# Substitutions in a minibinder against a Giardia trafficking protein

The target was a trafficking protein particle complex subunit from Giardia intestinalis, possibly a single domain of it.

Target sequence: MPPLQFYVYRRSGALLYFRAFEHADDAPMDMLAGLLFALRRSSVALTPGEDARLEFFKTDTYTCHIYETASGYWFVFLTRPESKPLSDELQAIYRDIFVPTVVKNLEWIPATSFQNNEAFTHALDLVVKNMPD

Starting binder sequence: SKAEEYAEQVIELLEKVPNIPESIKKVMAPLLELAASGLGEEELKKRVKKAAKENGVPPKNVELLFDDVVFLKEFIKKQ

Co-folded model of the target and the binder:
């Protein structure tokens, strides 16, 4: 199933990038950040010394897929509930798109928005277009 | 308040997610309420310690949890 939306958050909760591939309500975007922070911080407090990283969660309405980088960026796909896990695809977007087009862009200030980065958007759109149905 | 409305929406979403451990859900709902409550830091710390004890948070992690609630409070204010 193709994803509905894509997000990049900084660990601070700042939205750095957003792309909708199908129509979706903006309200989940704000609540999603709050939910991800709440889950991440509780998992650490409840399970110290274990890897408690959340890779996805499902609701009746959508599945949220998450990849957290070591540098504190959260890459997020929002999909229909039936979708298979997309953690590997998110890792590939980090490695093959974000690093070459955003990180290696000398004009980009780290941890800030890259919403207007056309090279990133173009590469992202191609990856999403080529995802299996 | 807007902070309380935001926290309630996140709690409502959290309660509908079936693959999150119940132990996490039980801790997160009261912490989100406390982060949005507008309580002063002294009363907030007292309430966080009480909620942590009631939900089985190890005593060594209670201070980390309070730091997380303070962080969530500032995060919610920015929303």
């Amino acid at each position: 199933m193709p994803p509905l939306q894509f997000y990049v958050y900084r660990r601070s909760g700042a939205l750095l990038y957003f792309r909708a591939f199908e129509h979706a309500d903006d309200a989940p975007m704000d609540m999603l950040a709050g939910l991800l922070f709440a889950l991440r911080r509780s998992s650490v407090a409840l399970t110290p010394g274990e890897d408690a990283r959340l890779e996805f969660f499902k609701t009746d309405t959508y599945t949220c897929h998450i990849y957290e980088t070591a540098s504190g960026y959260w890459f997020v796909f929002l999909t229909r509930p039936e979708s298979k896990p997309l953690s590997d695809e998110l890792q590939a977007i980090y490695r093959d798109i974000f690093v070459p087009t955003v990180v290696k862009n000398l004009e980009w200030i780290p941890a800030t928005s890259f919403q207007n980065n056309e090279a990133f958007t173009h590469a992202l759109d191609l990856v999403v277009k080529n995802m299996p149905d | 308040s807007k902070a309380e409305e935001y926290a309630e929406q996140v709690i409502e979403l959290l309660e509908k997610v079936p693959n999150i451990p119940e132990s996490i859900k039980k801790v997160m709902a009261p912490l989100l309420e406390l982060a949005a409550s507008g309580l002063g830091e002294e009363e907030l710390k007292k309430r966080v310690k009480k909620a942590a004890k009631e939900n089985g948070v190890p005593p060594k992690n209670v201070e980390l949890l309070f730091d997380d609630v303070v962080f969530l409070k500032e995060f919610i204010k920015k929303q």

All structures and outcomes were computed rather than measured, each effect coming from a comparison of predicted interfaces.

## Variant 1: Y6E + L13W

Both substitutions fell in the binder's first helix. The starting design, which served as the parent sequence, had no reliably modelled position on the target, so Tyr6 and Leu13 had no known partners. Predicted affinity was lower. The variant was no easier to place, leaving no contacts to explain the loss.

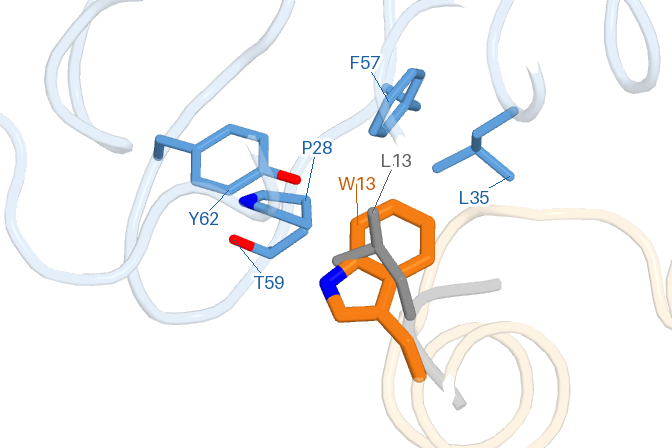
L13W is shown near target Leu35, Phe57 and Tyr62, with the old side chain gray, the new one orange and target residues blue. Dashes in these pictures mark polar contacts in a single prediction; the text goes by what most predictions agree on, which may be fewer bonds.

## Variant 2: I20D + L32M

Binder Ile20, in a loop, became an acid, and Leu32 in helix 2 became a more flexible hydrophobic residue. Neither had assignable contacts. The pair gave lower predicted affinity. Docking remained uncertain, and the cause could not be traced.

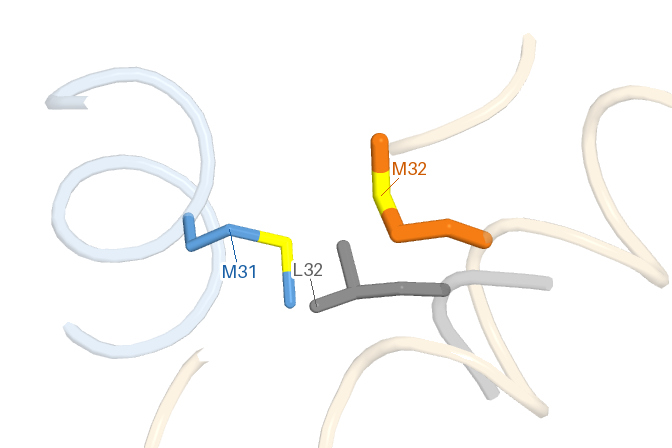
L32M is shown with target Met31, the old binder laid onto the new pose.

## Variant 3: V17L + N19H

These substitutions enlarged Val17 and Asn19, in the loop after the binder's first helix, where contacts were still undefined. Predicted affinity came out lower. The loop might have accommodated the extra bulk poorly, but there was no trustworthy complex in which to check.

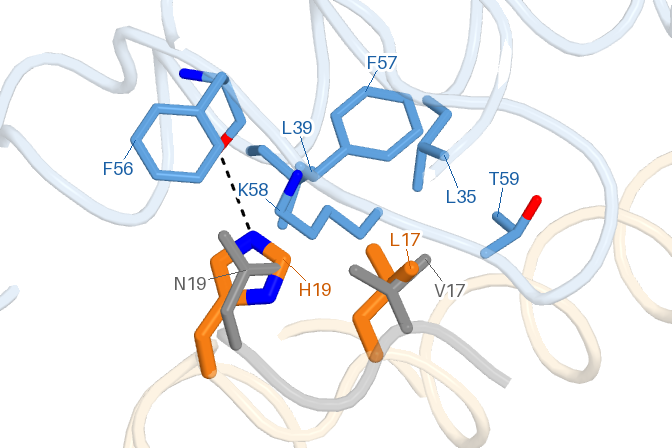
V17L and N19H are shown with target Leu35, Leu39 and Phe56 through Thr59.

## Variant 4: L13E + D68N

The binder gained a negative charge in place of Leu13 in helix 1 and lost one at Asp68 in helix 4. The partners of both were unknown. Predicted affinity was about the same, and the parent sequence was kept. Together, the substitutions did not settle the binder on the target.

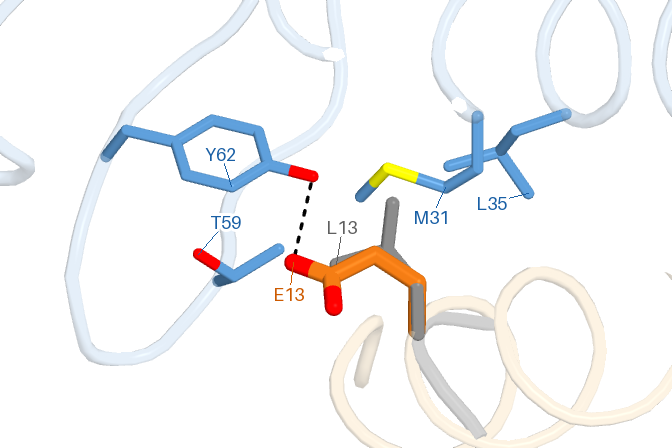
L13E is shown with target Met31, Leu35, Thr59 and Tyr62.

## Variant 5: Y6G + N61V

Binder Tyr6 lost its side chain, and Asn61 in helix 4 became a branched hydrophobic residue; neither had established contacts. This variant had lower predicted affinity and no dependable pose. Glycine tends to loosen helices, which may have contributed.

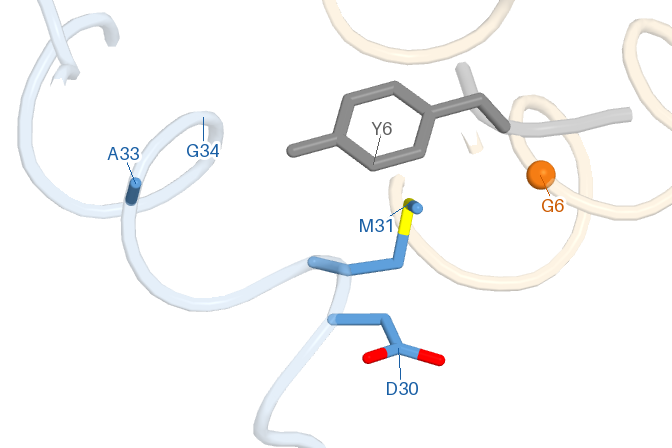
Y6G is shown with target Asp30, Met31, Ala33 and Gly34.

## Variant 6: S23R + M28L

In the binder's second helix, Ser23 became a long cation and Met28 a branched leucine. What they had touched was unresolved. Predicted affinity hardly changed, so neither substitution was retained. The binding arrangement stayed ambiguous.

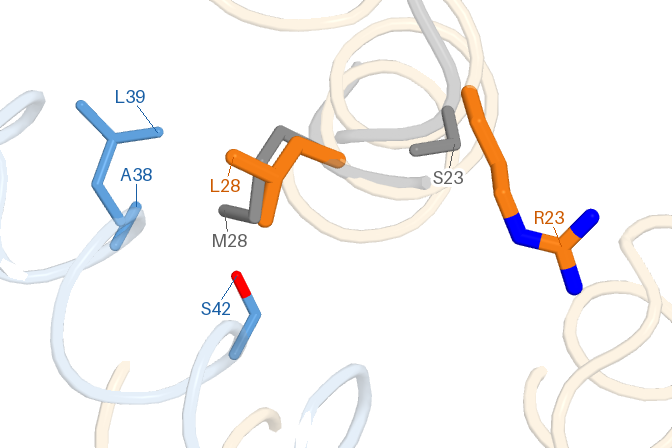
S23R and M28L are shown with target Ala38, Leu39 and Ser42.

## Variant 7: N19D + V57S

Two binder loop residues without known partners changed: Asn19 took on a negative charge, and Val57 became small and polar. The result was lower predicted affinity. With the complex still uncertain, no contact could account for it.

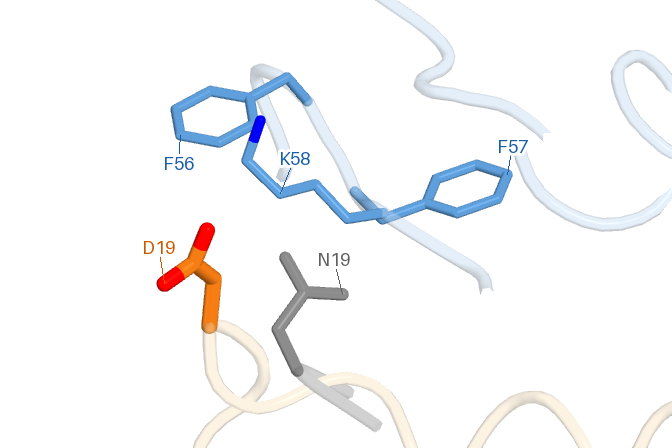
N19D is shown with target Phe56, Phe57 and Lys58.

## Variant 8: V17A + I24M

Binder Val17 was shortened, while Ile24 in helix 2 became longer and unbranched. Their contacts, too, were undetermined. Predicted affinity stayed roughly level. No convincing pose emerged, and the starting design remained the parent sequence.

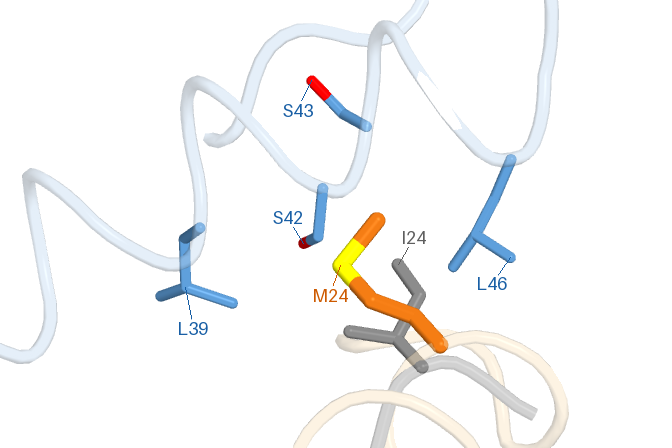
I24M is shown with target Leu39, Ser42, Ser43 and Leu46.

## Variant 9: L13E + F75L

Glutamate again replaced binder Leu13, this time alongside leucine in place of Phe75 in helix 4. Neither old residue had defined contacts. Predicted affinity was far higher, and this variant became the parent sequence.

The binder now had a credible pose. Glu13 lay against target Met31, Leu35 and Tyr62 and hydrogen-bonded to that tyrosine, pairing a nonpolar stem with a polar tip. Leu75 nestled against target Gly13, Ala33 and Phe37, where it may have fitted better than a rigid ring. L13E had brought no gain alongside D68N, which suggested that F75L mattered, alone or in concert with Glu13.

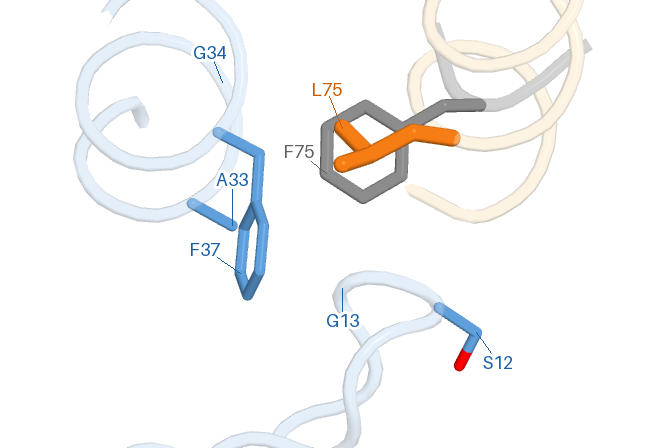
F75L is shown with target Ser12, Gly13, Ala33, Gly34 and Phe37.

## Variant 10: Y6F + F71L

Binder Tyr6 had rested on target Met31 and Gly34 and hydrogen-bonded to the backbone of Asp30 and Gly34. Binder Phe71, in helix 4, had contacted target Arg11, Ser12, Phe37 and Arg41. With these replaced by phenylalanine and leucine, predicted affinity was far lower.

The model could no longer place the binder reliably. Losing the tyrosine hydroxyl probably removed a polar anchor, and leucine may have covered less of the surface under Phe71. Either could have been responsible.

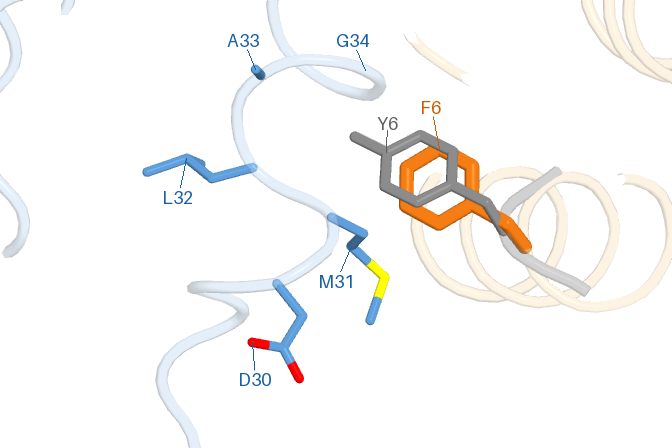
Y6F is shown with target Asp30 through Gly34.

## Variant 11: K16Y + F71W

Lys16, late in the binder's first helix, had leaned on target Thr59, while binder Phe71 had sat among target Arg11, Ser12, Phe37 and Arg41. Both became larger aromatic residues. Much lower predicted affinity followed, and the defined pose was lost. Since both a smaller and a larger residue at 71 had accompanied this result, the site may have been sensitive to shape, although neither was tested alone.

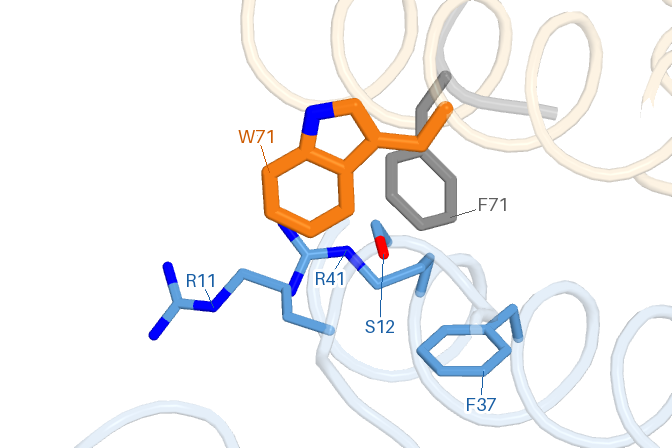
F71W is shown with target Arg11, Ser12, Phe37 and Arg41.

## Variant 12: Q9S + L75I

Gln9, in binder helix 1, had touched target Met31 and was shortened to serine. Binder Leu75, against target Gly13, Ala33 and Phe37, became its isomer. Predicted affinity was lower.

Ser9 still reached target Met31, but Ile75 no longer met Ala33. Binder Leu65 also lost target Ala45, and binder Phe71 lost target Ser12. Isoleucine branches closer to the backbone and may have shifted helix 4, though Q9S could have shared the cost.

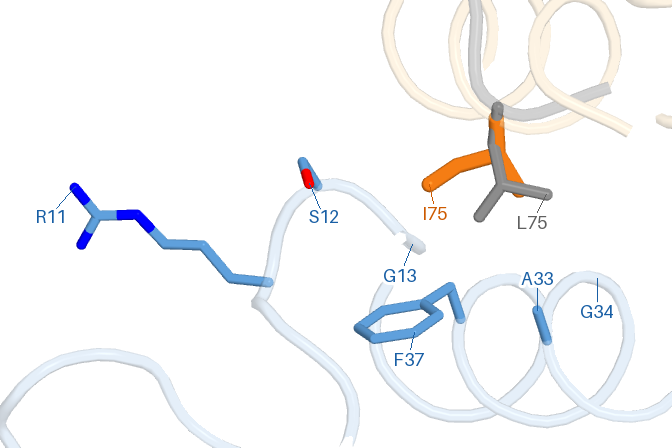
L75I is shown with target Gly13, Ala33, Phe37 and their neighbors.

## Variant 13: P18K + K78L

Binder loop residue Pro18 had only grazed target Lys58 and Thr59, and Lys78 in helix 4 had just brushed target Ser12. Exchanging them for lysine and leucine gave far higher predicted affinity, and both were carried forward.

Lys18 formed a backbone-to-backbone hydrogen bond with target Lys58, lay along Thr59 and Asp60, and made a salt bridge with Asp60. Next to it, binder Asn19 gained hydrogen bonds to the backbone of target Phe56 and Lys58 and contact with Phe57. Leu78 settled on target Ser12. Removing proline, which lacks a backbone NH, plausibly let the loop pair with the target strand, but the contribution of K78L was not separated.

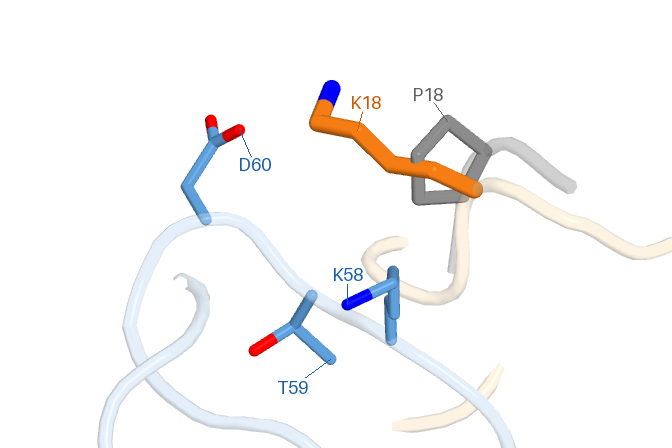
P18K is shown with target Lys58, Thr59 and Asp60.

## Variant 14: N61L + D68N

In binder helix 4, Asn61 had hydrogen-bonded to the backbone of target Ala45, and Asp68 had formed a salt bridge with target Arg41. They became leucine and asparagine. Predicted affinity was higher, making this the new parent sequence.

Asn68 stayed against target Arg41 and hydrogen-bonded to both its side chain and its backbone. Leu61 only skimmed target Ala45 and Leu46, while binder Val57 gained contact with Leu46. Binder Tyr6 lost its bond to target Asp30, and binder Leu65 eased away from target Ala45. An amide can both donate and accept hydrogen bonds, which may have outweighed the lost charge pairing. D68N had shown no benefit in variant 4, however, so any advantage probably depended on the surrounding sequence, and N61L might have supplied the gain.

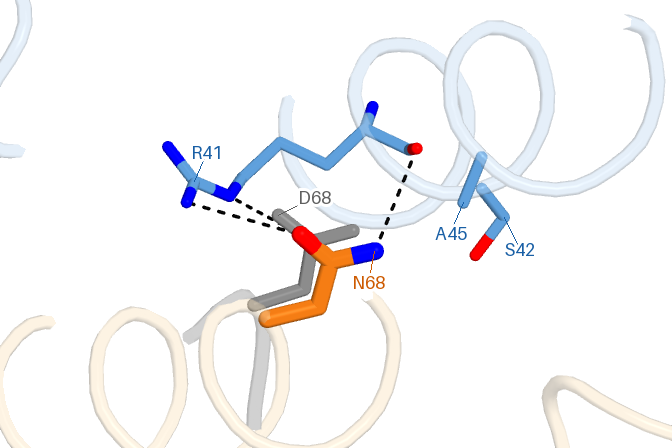
D68N is shown with target Arg41, Ser42 and Ala45.

## Variant 15: I24Q + L65K

Binder Ile24 had packed against target Leu46, and binder Leu65 in helix 4 had lightly touched target Ala45 and Leu46. Glutamine and lysine took their places. The variant's predicted affinity was far lower.

Gln24 hydrogen-bonded to target Ser42 and the Leu39 backbone and touched Ser43 and Leu46, whereas Lys65 found no lasting partner. Among other shifts, binder Leu14 lost target Leu39 and binder Val27 lost target Leu46. The new hydrogen bonds apparently could not repay the disturbance of a nonpolar patch.

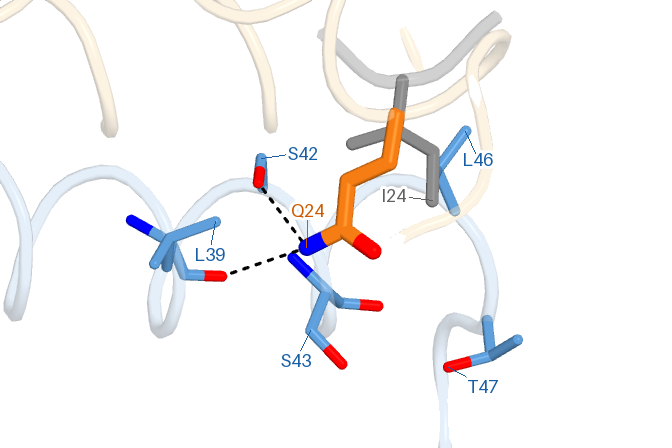
I24Q is shown with target Leu39, Ser42, Ser43, Leu46 and Thr47.

## Variant 16: F71Y + L72V

Binder Phe71, against target Ser12, Phe37 and Arg41, gained a hydroxyl. Its neighbor Leu72, against target Ala38, was shortened. Predicted affinity was lower than for the parent sequence.

Tyr71 kept target Phe37 and Arg41 and hydrogen-bonded to the Arg11 backbone, but gave up Ser12, which binder Leu75 now touched. Val72 still met target Ala38, while binder Val17 lost target Leu35. The contacts gave no clear cause; a strained fit at 71 or valine's weaker helix preference was possible.

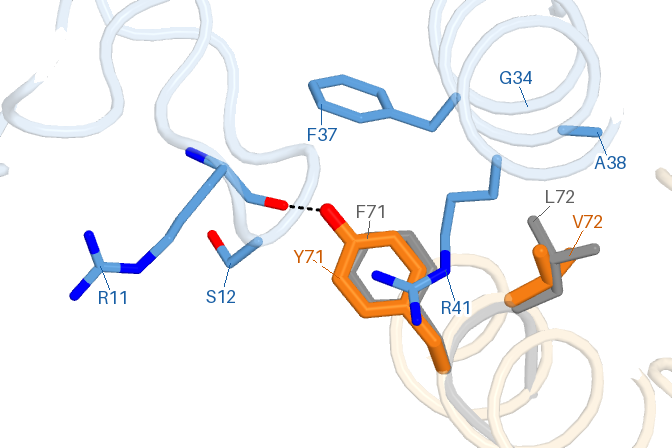
F71Y and L72V are shown with target Arg11, Ser12, Phe37, Ala38 and Arg41.

## Variant 17: V10A + K18T

Val10, in binder helix 1, had covered target Met31, Gly34 and Leu35. Binder Lys18 had bonded to the target Lys58 backbone, touched Thr59 and paired with Asp60. Shortening both led to lower predicted affinity.

Ala10 reached only target Met31. Thr18 kept the backbone pairing and added a side-chain bond to the target Lys58 backbone, but lost Thr59 and Asp60. Other contacts rearranged, including binder Val17 leaving target Leu35. Thinner packing, the missing salt bridge or both likely explained the decline.

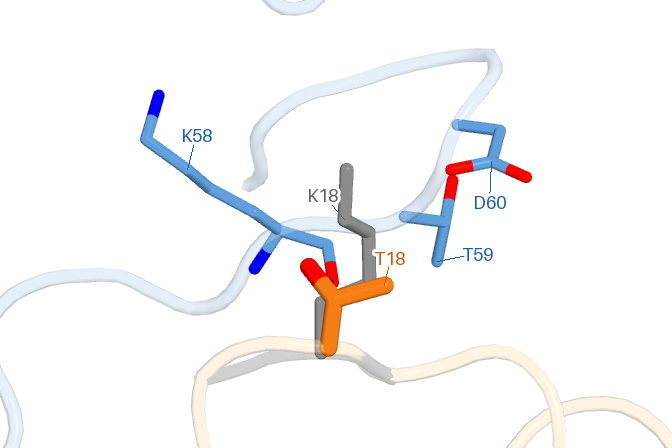
K18T is shown with target Lys58, Thr59 and Asp60.

## Variant 18: L32A + V57A

Binder Leu32 had made marginal contact with target Ala38, and binder Val57 had rested on target Leu46. When both were cut to alanine, predicted affinity was far lower.

Neither alanine held a consistent contact. Binder Val17 lost target Leu35, while binder Ile24 gained target Ser43. The drop seemed large for so little lost interface, so these side chains may also have supported the binder's own fold.

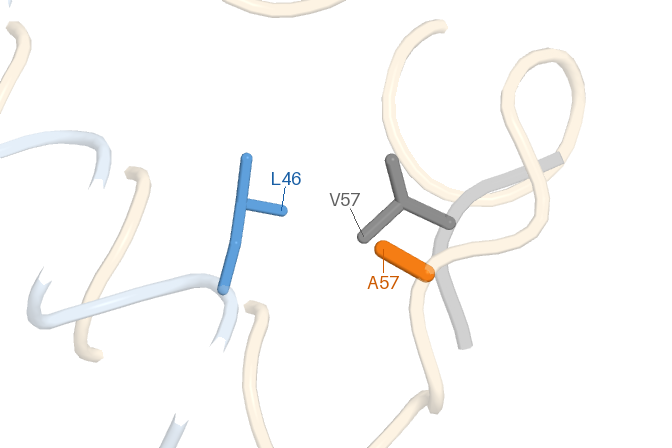
V57A is shown with target Leu46.

## The best design

Variant 14, carrying L13E + P18K + N61L + D68N + F75L + K78L, was the best overall. It had a confidently modelled interface and far higher predicted affinity than the starting design.

Final binder sequence: SKAEEYAEQVIEELEKVKNIPESIKKVMAPLLELAASGLGEEELKKRVKKAAKENGVPPKLVELLFDNVVFLKELIKLQ

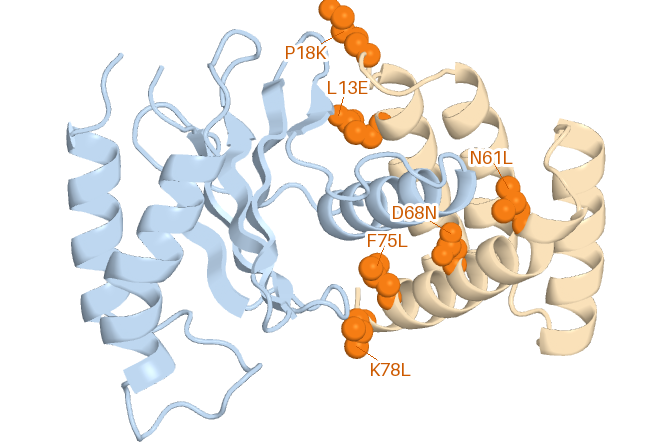
The whole final complex is shown, target pale blue and binder pale orange, with side chains that differ from the start as orange spheres.

## What the predictions favored

The predictions favored nonpolar cover along the target helix from Met31 to Leu46. Binder Val10, Leu14, Val17, Ile20 and Met28 covered the area around target Leu35 and Leu39, while binder Ile24, Val27 and Val57 gathered around target Leu46. Near target Phe37, the preferred binder residues were phenylalanine at 71 and leucine at 75, with Leu78 on target Ser12.

The favored polar residues had specific partners: binder Tyr6 with the target Gly34 backbone, Glu13 with target Tyr62, and Asn68 with target Arg41. Binder Lys18 and Asn19 bonded to the edge of the target strand at Phe56 and Lys58, with the lysine also reaching target Asp60.

Because substitutions came in pairs, the cautions were tentative. The predictions weighed against proline at binder position 18, replacing Tyr6 or Phe71, and isoleucine at 75. They also disfavored trimming the binder's hydrophobic side chains or putting polar ones near target Leu46, even where new hydrogen bonds formed.